Interviewer: The target is the crossover junction endodeoxyribonuclease RusA from Pandoraea: MKSLSLELPMPPSANRIWRNGAGRNYRSAEYMRFIRAVSVAVVAAGAPTFGDKRLEVHIRLHPATRARQDIDNRVKACLDALTHAGVMDDDSQVDVLVVDRGPVVKGGKSIVRLAVFDPAAEAVEYLMRG

The starting design is a 70-residue minibinder: MKEVELWIRKRGRLMFYEFEFEDGKLTPVHPPDIVYNVREWSKEEEKEFEEFVKEIIKALEEKLREEEEQ

Predicted complex (target, then binder):
């Protein structure tokens, strides 16, 4: 597989991954909804996987509003979800990670591209969305 | 209208282009992104790359026009 591009919900921020209750930490409902949404998107794309290959990952975050512009605290949930969905085995496979901000979108979203990281290889690829 | 992503990896550089395809034309949505590069290029390499990209975009437009007609 050459590359994978997914349109996903906005990942939760790192401080929204865990909840504390009954003396234990639990994954939040928001985090679990995101994990399931990513799994659904991956299945719809044909359940692709990169296995244990070295990866380049690009995450474009489209915030829901102009408030709360931090872009770095949503990466962990995104990579966790991709690992959980089987797209990769472990986030240590990621050799290049680029995170940037796109325009505001009602409800927020993210666009995530993964490909094998091999800078010696040459490739021209296009993807259609619509 | 369709959105088109074009990804080019060449000589250790990964480039990202985003277009809207409408009426047989690719229109850039934003300036090209240099996602990464592992080394600097010479002026000759930059010029060769610019020409390569022009030919790729032209070929992609033609391919997409043909696919719509089918």
């Amino acid at each position: 597989m050459k590359s994978l591009s997914l349109e996903l919900p906005m990942p939760p921020s790192a401080n929204r991954i865990w909840r504390n209750g009954a003396g234990r930490n639990y994954r939040s409902a928001e985090y679990m909804r995101f994990i399931r949404a990513v799994s659904v998107a991956v299945v719809a794309a044909g359940a692709p996987t990169f296995g244990d290959k070295r990866l380049e990952v690009h995450i474009r975050l489209h915030p829901a509003t102009r408030a709360r512009q931090d872009i770095d605290n949503r990466v962990k949930a995104c990579l966790d979800a991709l690992t959980h969905a089987g797209v990769m085995d472990d986030d240590s496979q990621v050799d290049v990670l680029v995170v940037d901000r796109g325009p505001v979108v009602k409800g927020g979203k993210s666009i995530v591209r993964l490909a094998v990281f091999d800078p010696a290889a040459e490739a021209v690829e296009y993807l259609m969305r619509g | 209208m369709k959105e088109v992503e074009l990804w080019i990896r060449k000589r250790g550089r990964l480039m990202f282009y985003e277009f809207e395809f409408e009426d047989g034309k690719l229109t850039p949505v934003h300036p090209p992104d240099i996602v990464y590069n592992v080394r600097e290029w010479s002026k000759e390499e930059e010029k060769e790359f610019e020409e390569f990209v022009k030919e790729i975009i032209k070929a992609l437009e033609e391919k997409l026009r043909e696919e719509e007609e089918q």

Where do they meet?

Designer: The binder's first strand pairs with the target's C-terminal strand, from Ala123 to Arg129, and its helix covers target Val124, Tyr126 and Met128. Other binder strands and loops face a target sheet bearing Glu56, His58, Arg60, Val98 and Arg113. All structures and binding outcomes here are computed estimates, and none has been measured.

Interviewer: What do L14N and F16Y do in the second strand?

Designer: Predicted binding stays about the same. Leu14 only grazes the target, while Asn14 hydrogen-bonds to target Glu56. The ring at position 16 shifts from target Arg60 to Arg113, adding a hydrogen bond. These new bonds bring no net gain, so the starting design remains the parent sequence, on which changes are made.

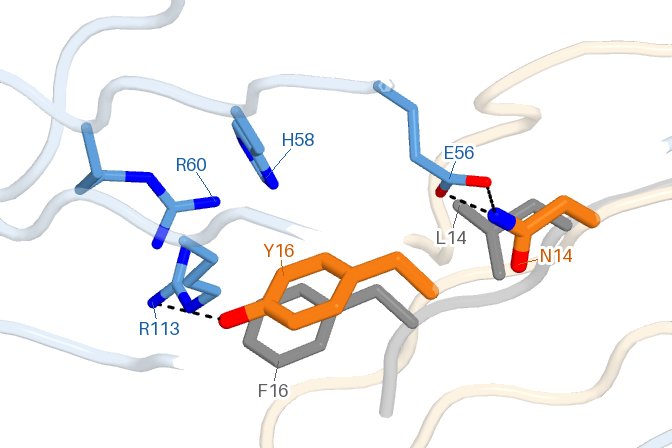
F16Y and L14N near target Glu56, His58, Arg60 and Arg113, with old side chains gray, new ones orange and target residues blue. Throughout, dashed lines are the polar contacts of just the one model drawn; the text goes by what most predictions agree on, which may be fewer bonds.

Interviewer: And R9F in the first strand, with E18L in the second?

Designer: The pair is predicted to diminish binding. In the parent sequence, Arg9 forms a salt bridge with target Glu56, and Glu18 with target Arg60 and Arg129. Losing these may be the cause, but the model cannot place this design reliably.

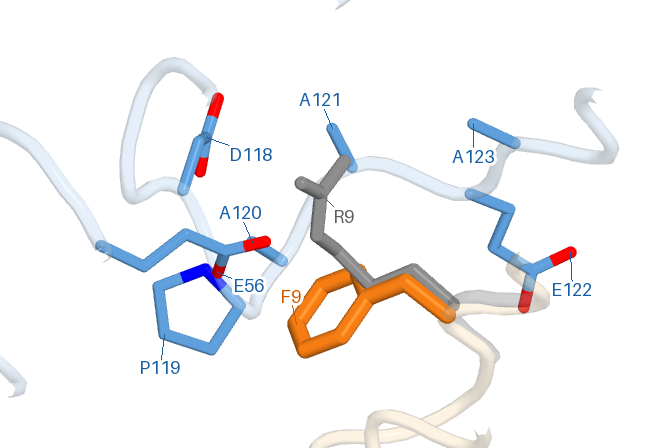
R9F overlaid on the parent pose, near target Glu56, Pro119 and Ala123.

Interviewer: What about E20D in the second strand?

Designer: Modelled binding is essentially unchanged. Neither acid makes a lasting contact with the target, and Glu20 stays.

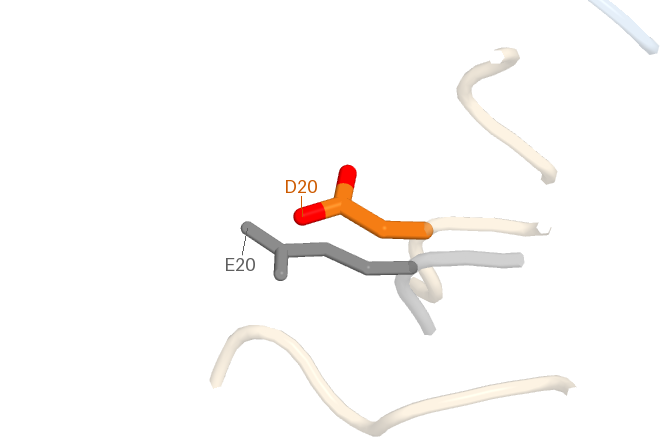
E20D, with no target residue close enough to draw.

Interviewer: G12V, in the loop between those strands?

Designer: That design is far less likely to bind, by the model, and has no dependable placement. Binder Gly12 makes a backbone hydrogen bond with target Pro119. Valine may crowd this turn or resist a backbone shape that glycine adopts easily.

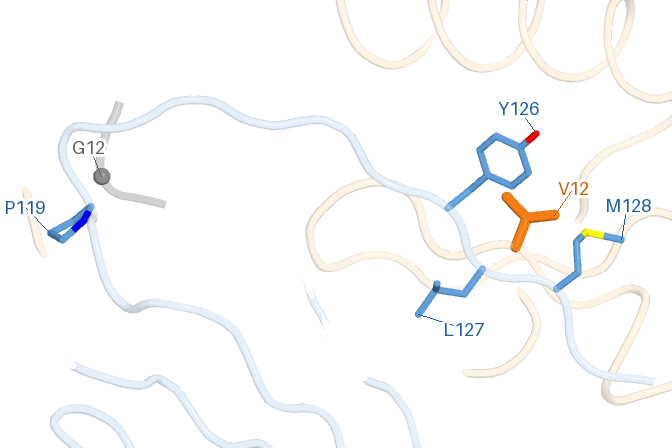
G12V overlaid on the parent pose, with target Pro119, Tyr126, Leu127 and Met128.

Interviewer: How about D33P in a loop, with V35L in the fourth strand?

Designer: Together they are predicted to boost binding greatly. Binder Asp33 pairs with target Arg60 but sits near the like charge of target Asp100, whereas proline just brushes both. Leu35 keeps valine's contact with target Val98 and also reaches His58. Less repulsion, fuller packing or both could be responsible. This becomes the parent sequence.

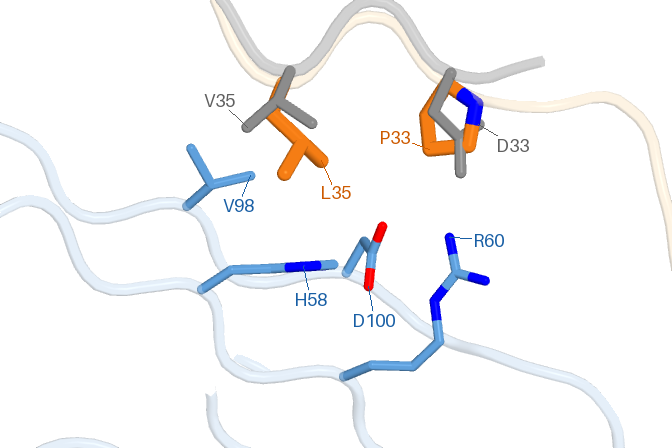
V35L and D33P beside target His58, Arg60, Val98 and Asp100.

Interviewer: What does R9E do?

Designer: It sharply diminishes predicted binding, leaving no trustworthy pose. The change puts an acid where the binder's arginine pairs with target Glu56, probably turning attraction into repulsion.

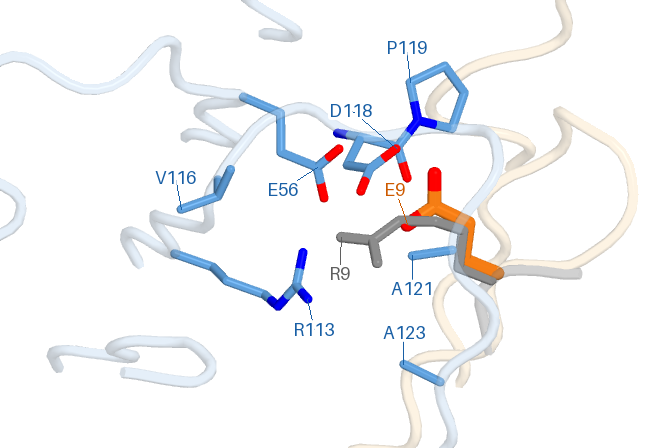
R9E overlaid on the parent pose, near target Glu56, Arg113 and Pro119.

Interviewer: And V4I with W7L, both in the first strand?

Designer: By the model, binding becomes much less likely. Ile4 touches target Met128 as valine does. Leu7 keeps the backbone bond to target Glu125 but loses tryptophan's packing against target Ser5, Arg113 and Glu125. The missing ring is the likelier cause, though the changes are not separated.

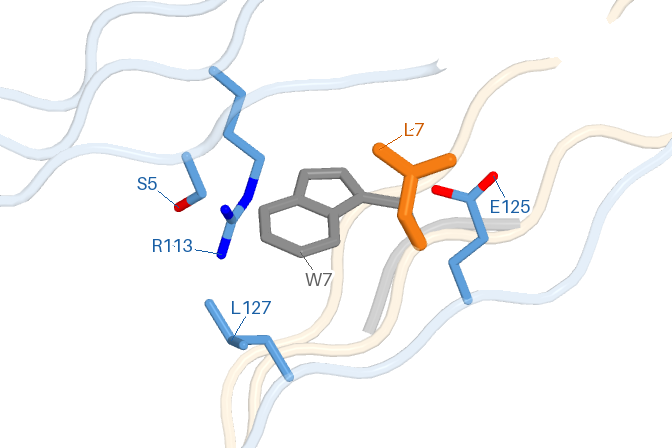
W7L among target Ser5, Arg113, Glu125 and Leu127.

Interviewer: What happens with I56L and L64M in the helix?

Designer: They are predicted to diminish binding. The new residues still meet target Val124 and Met128, respectively, but binder Lys2, Val4 and Ile8 lose their packing on that pair. Helix side-chain shape may influence how the first strand sits.

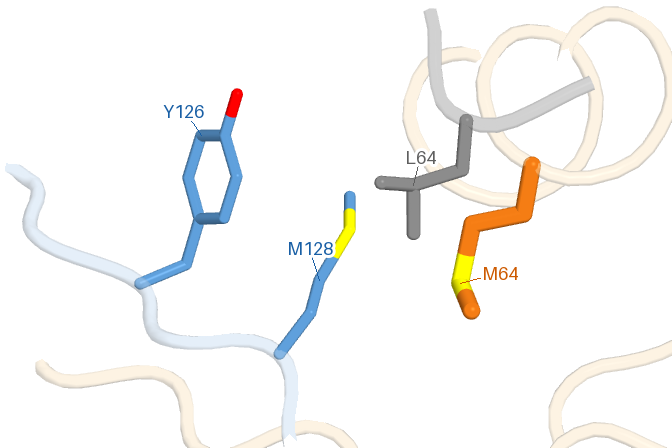
L64M beside target Tyr126 and Met128.

Interviewer: R11G, in the loop after the first strand?

Designer: Predicted binding holds level. Arg11 hardly reaches target Glu122, while Gly11 bonds to it through the backbone. Meanwhile, binder Arg9 and Gly12 lose contacts with target Pro119, perhaps an even trade. The change is not kept.

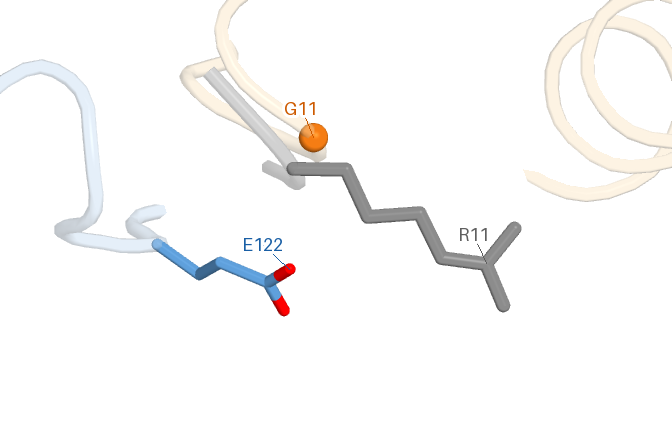
R11G next to target Glu122.

Interviewer: And K63R in the helix?

Designer: The design is about as likely to bind, by the model. Either long, positive side chain lies against target Tyr126, and Lys63 stays.

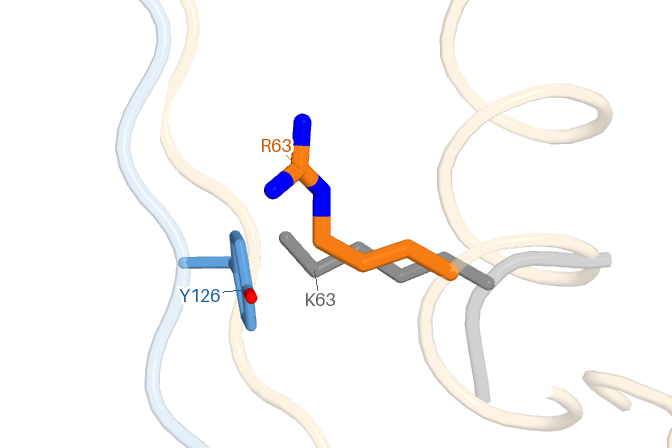
K63R next to target Tyr126.

Interviewer: What about W7D with K63V?

Designer: This pair is predicted to diminish binding greatly. Asp7 gains a salt bridge with target Arg113, but gives up the ring's packing and approaches the negative target Glu125. The shorter Val63 scarcely reaches target Tyr126. Either change could contribute, although both replacements of Trp7 are consistent with a need for a broad ring.

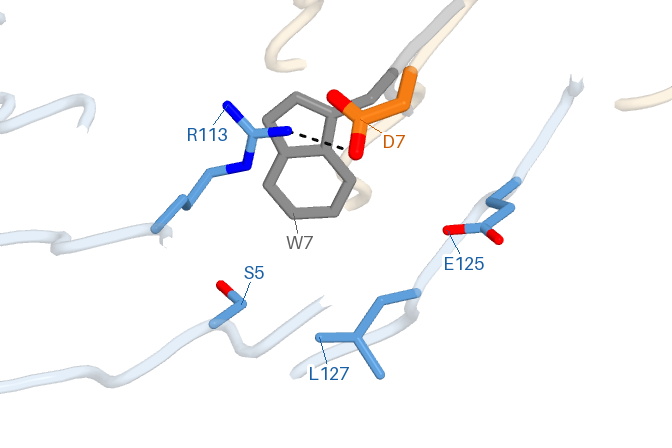
W7D among target Ser5, Arg113, Glu125 and Leu127.

Interviewer: E5P in the first strand, together with F16W?

Designer: The model rates it far less likely to bind and finds no convincing arrangement. Binder Glu5 has a salt bridge with target Arg129 and pairs its backbone with target Leu127. Proline lacks both the charge and the backbone NH, so it plausibly disrupts strand pairing. Trp16 may also crowd target His58 and Arg60, where phenylalanine rests.

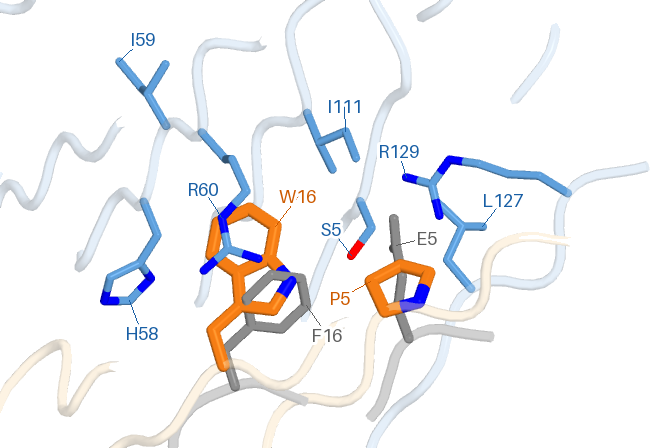
E5P and F16W with target Ser5, His58, Arg60, Leu127 and Arg129.

Interviewer: How do I8L and E18Y fare?

Designer: They diminish predicted binding steeply. Leu8, in the first strand, still meets target Val124. Tyr18 lies against target Arg60 and His62, but glutamate's salt bridge to Arg60 disappears, as does binder His30's hydrogen bond to it. Packing may be a poor substitute for charge here, though Leu8 could share the blame.

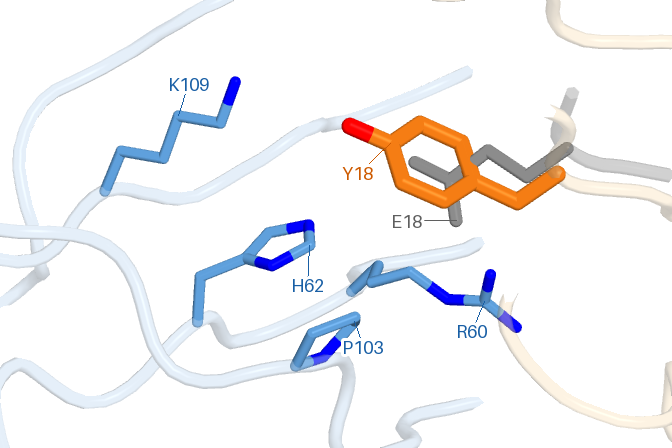
E18Y near target Arg60, His62, Pro103 and Lys109.

Interviewer: And R9Q?

Designer: That design is much less likely to bind, by the model. It adopts a different pose, with Gln9 bonding to the backbone of target Ser92, Val94 and Asp95. Since aromatic, acidic and neutral polar replacements all accompany losses, arginine's pairing with target Glu56 probably helps position the binder.

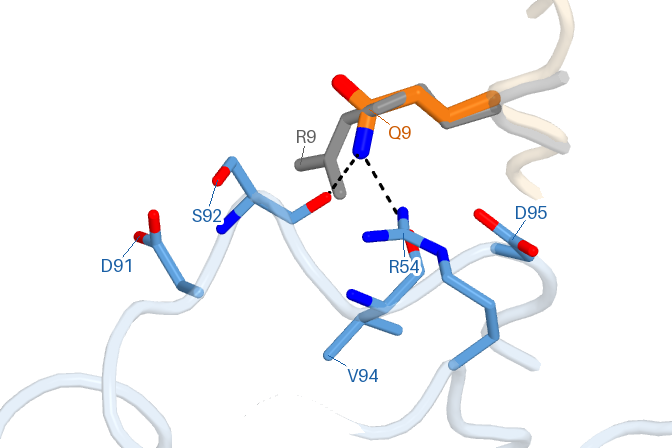
R9Q near target Ser92, Val94 and Asp95, with the parent binder overlaid on the new pose.

Interviewer: What does L60K do in the helix?

Designer: It is predicted to diminish binding severely, and the pose is uncertain. Binder Leu60 rests against target Tyr126, so lysine probably brings a charge into a hydrophobic contact.

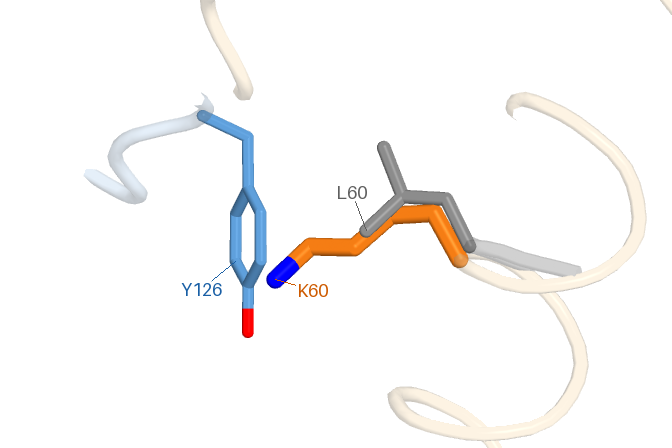
L60K overlaid on the parent pose beside target Tyr126.

Interviewer: And I8M?

Designer: Binding is less likely, by the model. Methionine keeps isoleucine's contact with target Val124, but contacts shift elsewhere: some appear, while binder Trp7 and Tyr36 lose packing on target Glu125 and Glu56, respectively. Isoleucine, branched close to the backbone, may support the strand better.

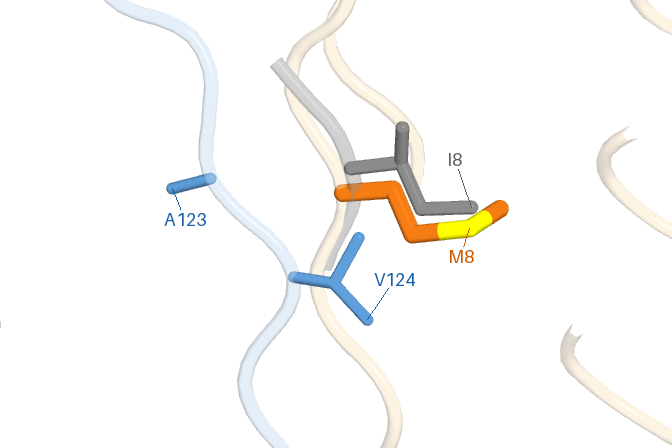
I8M beside target Ala123 and Val124.

Interviewer: What about P33Q?

Designer: Predicted binding is about the same, so Pro33 stays. Glutamine hydrogen-bonds to target Arg60 and Asp100, which proline only skims, without evident benefit. The earlier gain therefore seems not to require proline itself, and may reflect removing the aspartate or adding Leu35.

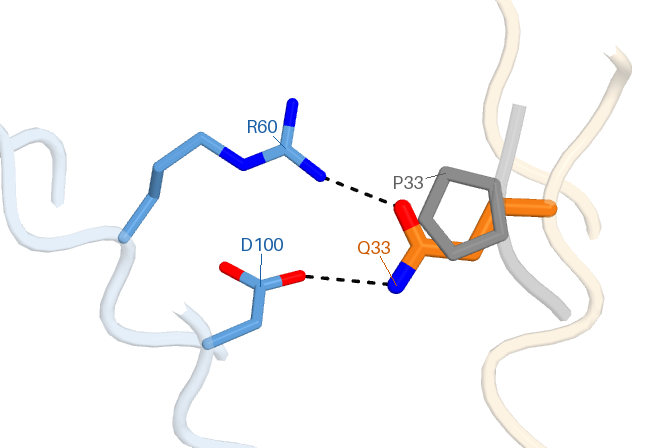
P33Q beside target Arg60 and Asp100.

Interviewer: How does E5D fare?

Designer: It is predicted to boost binding and joins the parent sequence. Asp5 keeps the backbone bond to target Leu127 and the salt bridge with target Arg129, while losing a hydrogen bond to target Ser5. Binder Glu3, Val4 and Trp7 gain contacts with target Arg129, Tyr126 and His58, respectively. The shorter acid may let the strand settle better.

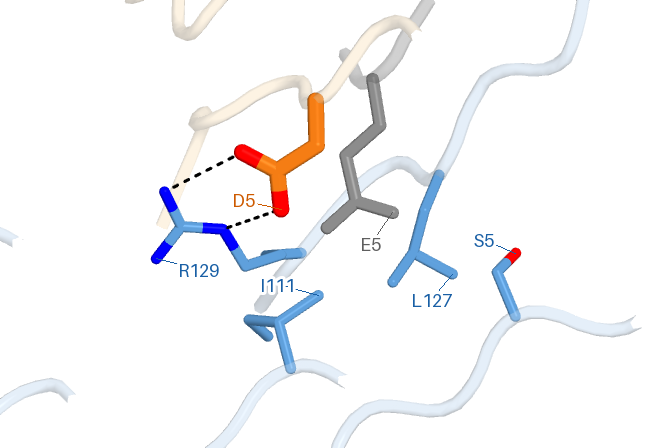
E5D among target Ser5, Ile111, Leu127 and Arg129.

Interviewer: And F16S, with F52H in the helix?

Designer: This design is more likely to bind, by the model, and both changes are kept. Ser16 replaces ring packing on target His58 and Arg60 with a hydrogen bond to Arg60, while binder His30 shifts from that arginine to target Pro103. His52 loses phenylalanine's contact with target Val124, which offers no obvious reason for a gain. A small polar partner may suit target Arg60, but neither change is isolated.

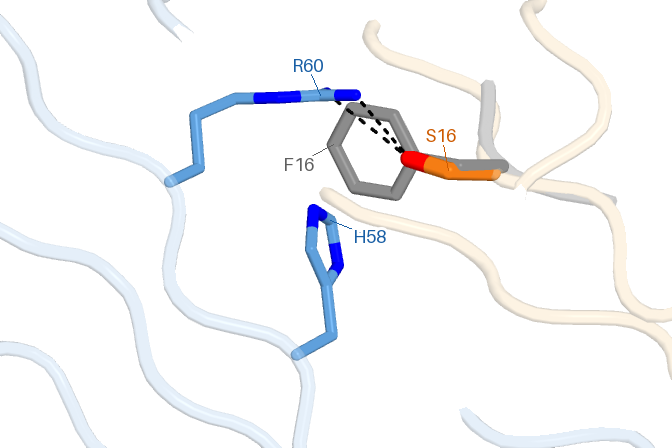
F16S beside target His58 and Arg60.

Interviewer: Which design comes out best overall?

Designer: That one, which is far more likely to bind than the start, by the model. It carries E5D, F16S, D33P, V35L and F52H: MKEVDLWIRKRGRLMSYEFEFEDGKLTPVHPPPILYNVREWSKEEEKEFEEHVKEIIKALEEKLREEEEQ

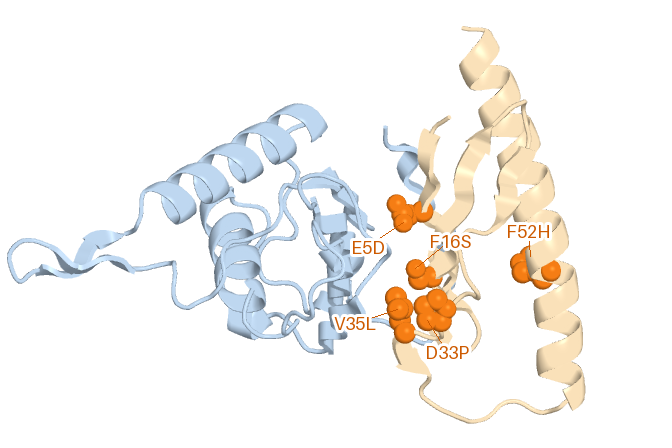
The whole final complex, with the target pale blue, the binder pale orange and side chains that differ from the start as orange spheres.

Interviewer: What does this target want from a binder?

Designer: The predictions favor a strand that pairs with the target's C-terminal strand. It carries a short acid at position 5 for target Arg129, tryptophan at 7 against target Arg113, isoleucine at 8 on target Val124 and arginine at 9 for target Glu56, followed by glycine at 12 in the turn. In the helix, they favor hydrophobic Ile56, Leu60 and Leu64 over target Val124, Tyr126 and Met128.

Across the sheet, where the evidence comes mostly from paired changes, they favor leucine at 35 against target His58 and Val98, a neutral residue at 33 near target Asp100, and serine at 16 with glutamate at 18 facing target Arg60.

They argue against replacing binder Arg9, shrinking Trp7, or putting proline at 5, valine at 12 or lysine at 60. Binder positions 11 and 20 look more forgiving, and an extra hydrogen bond does not by itself ensure better predicted binding.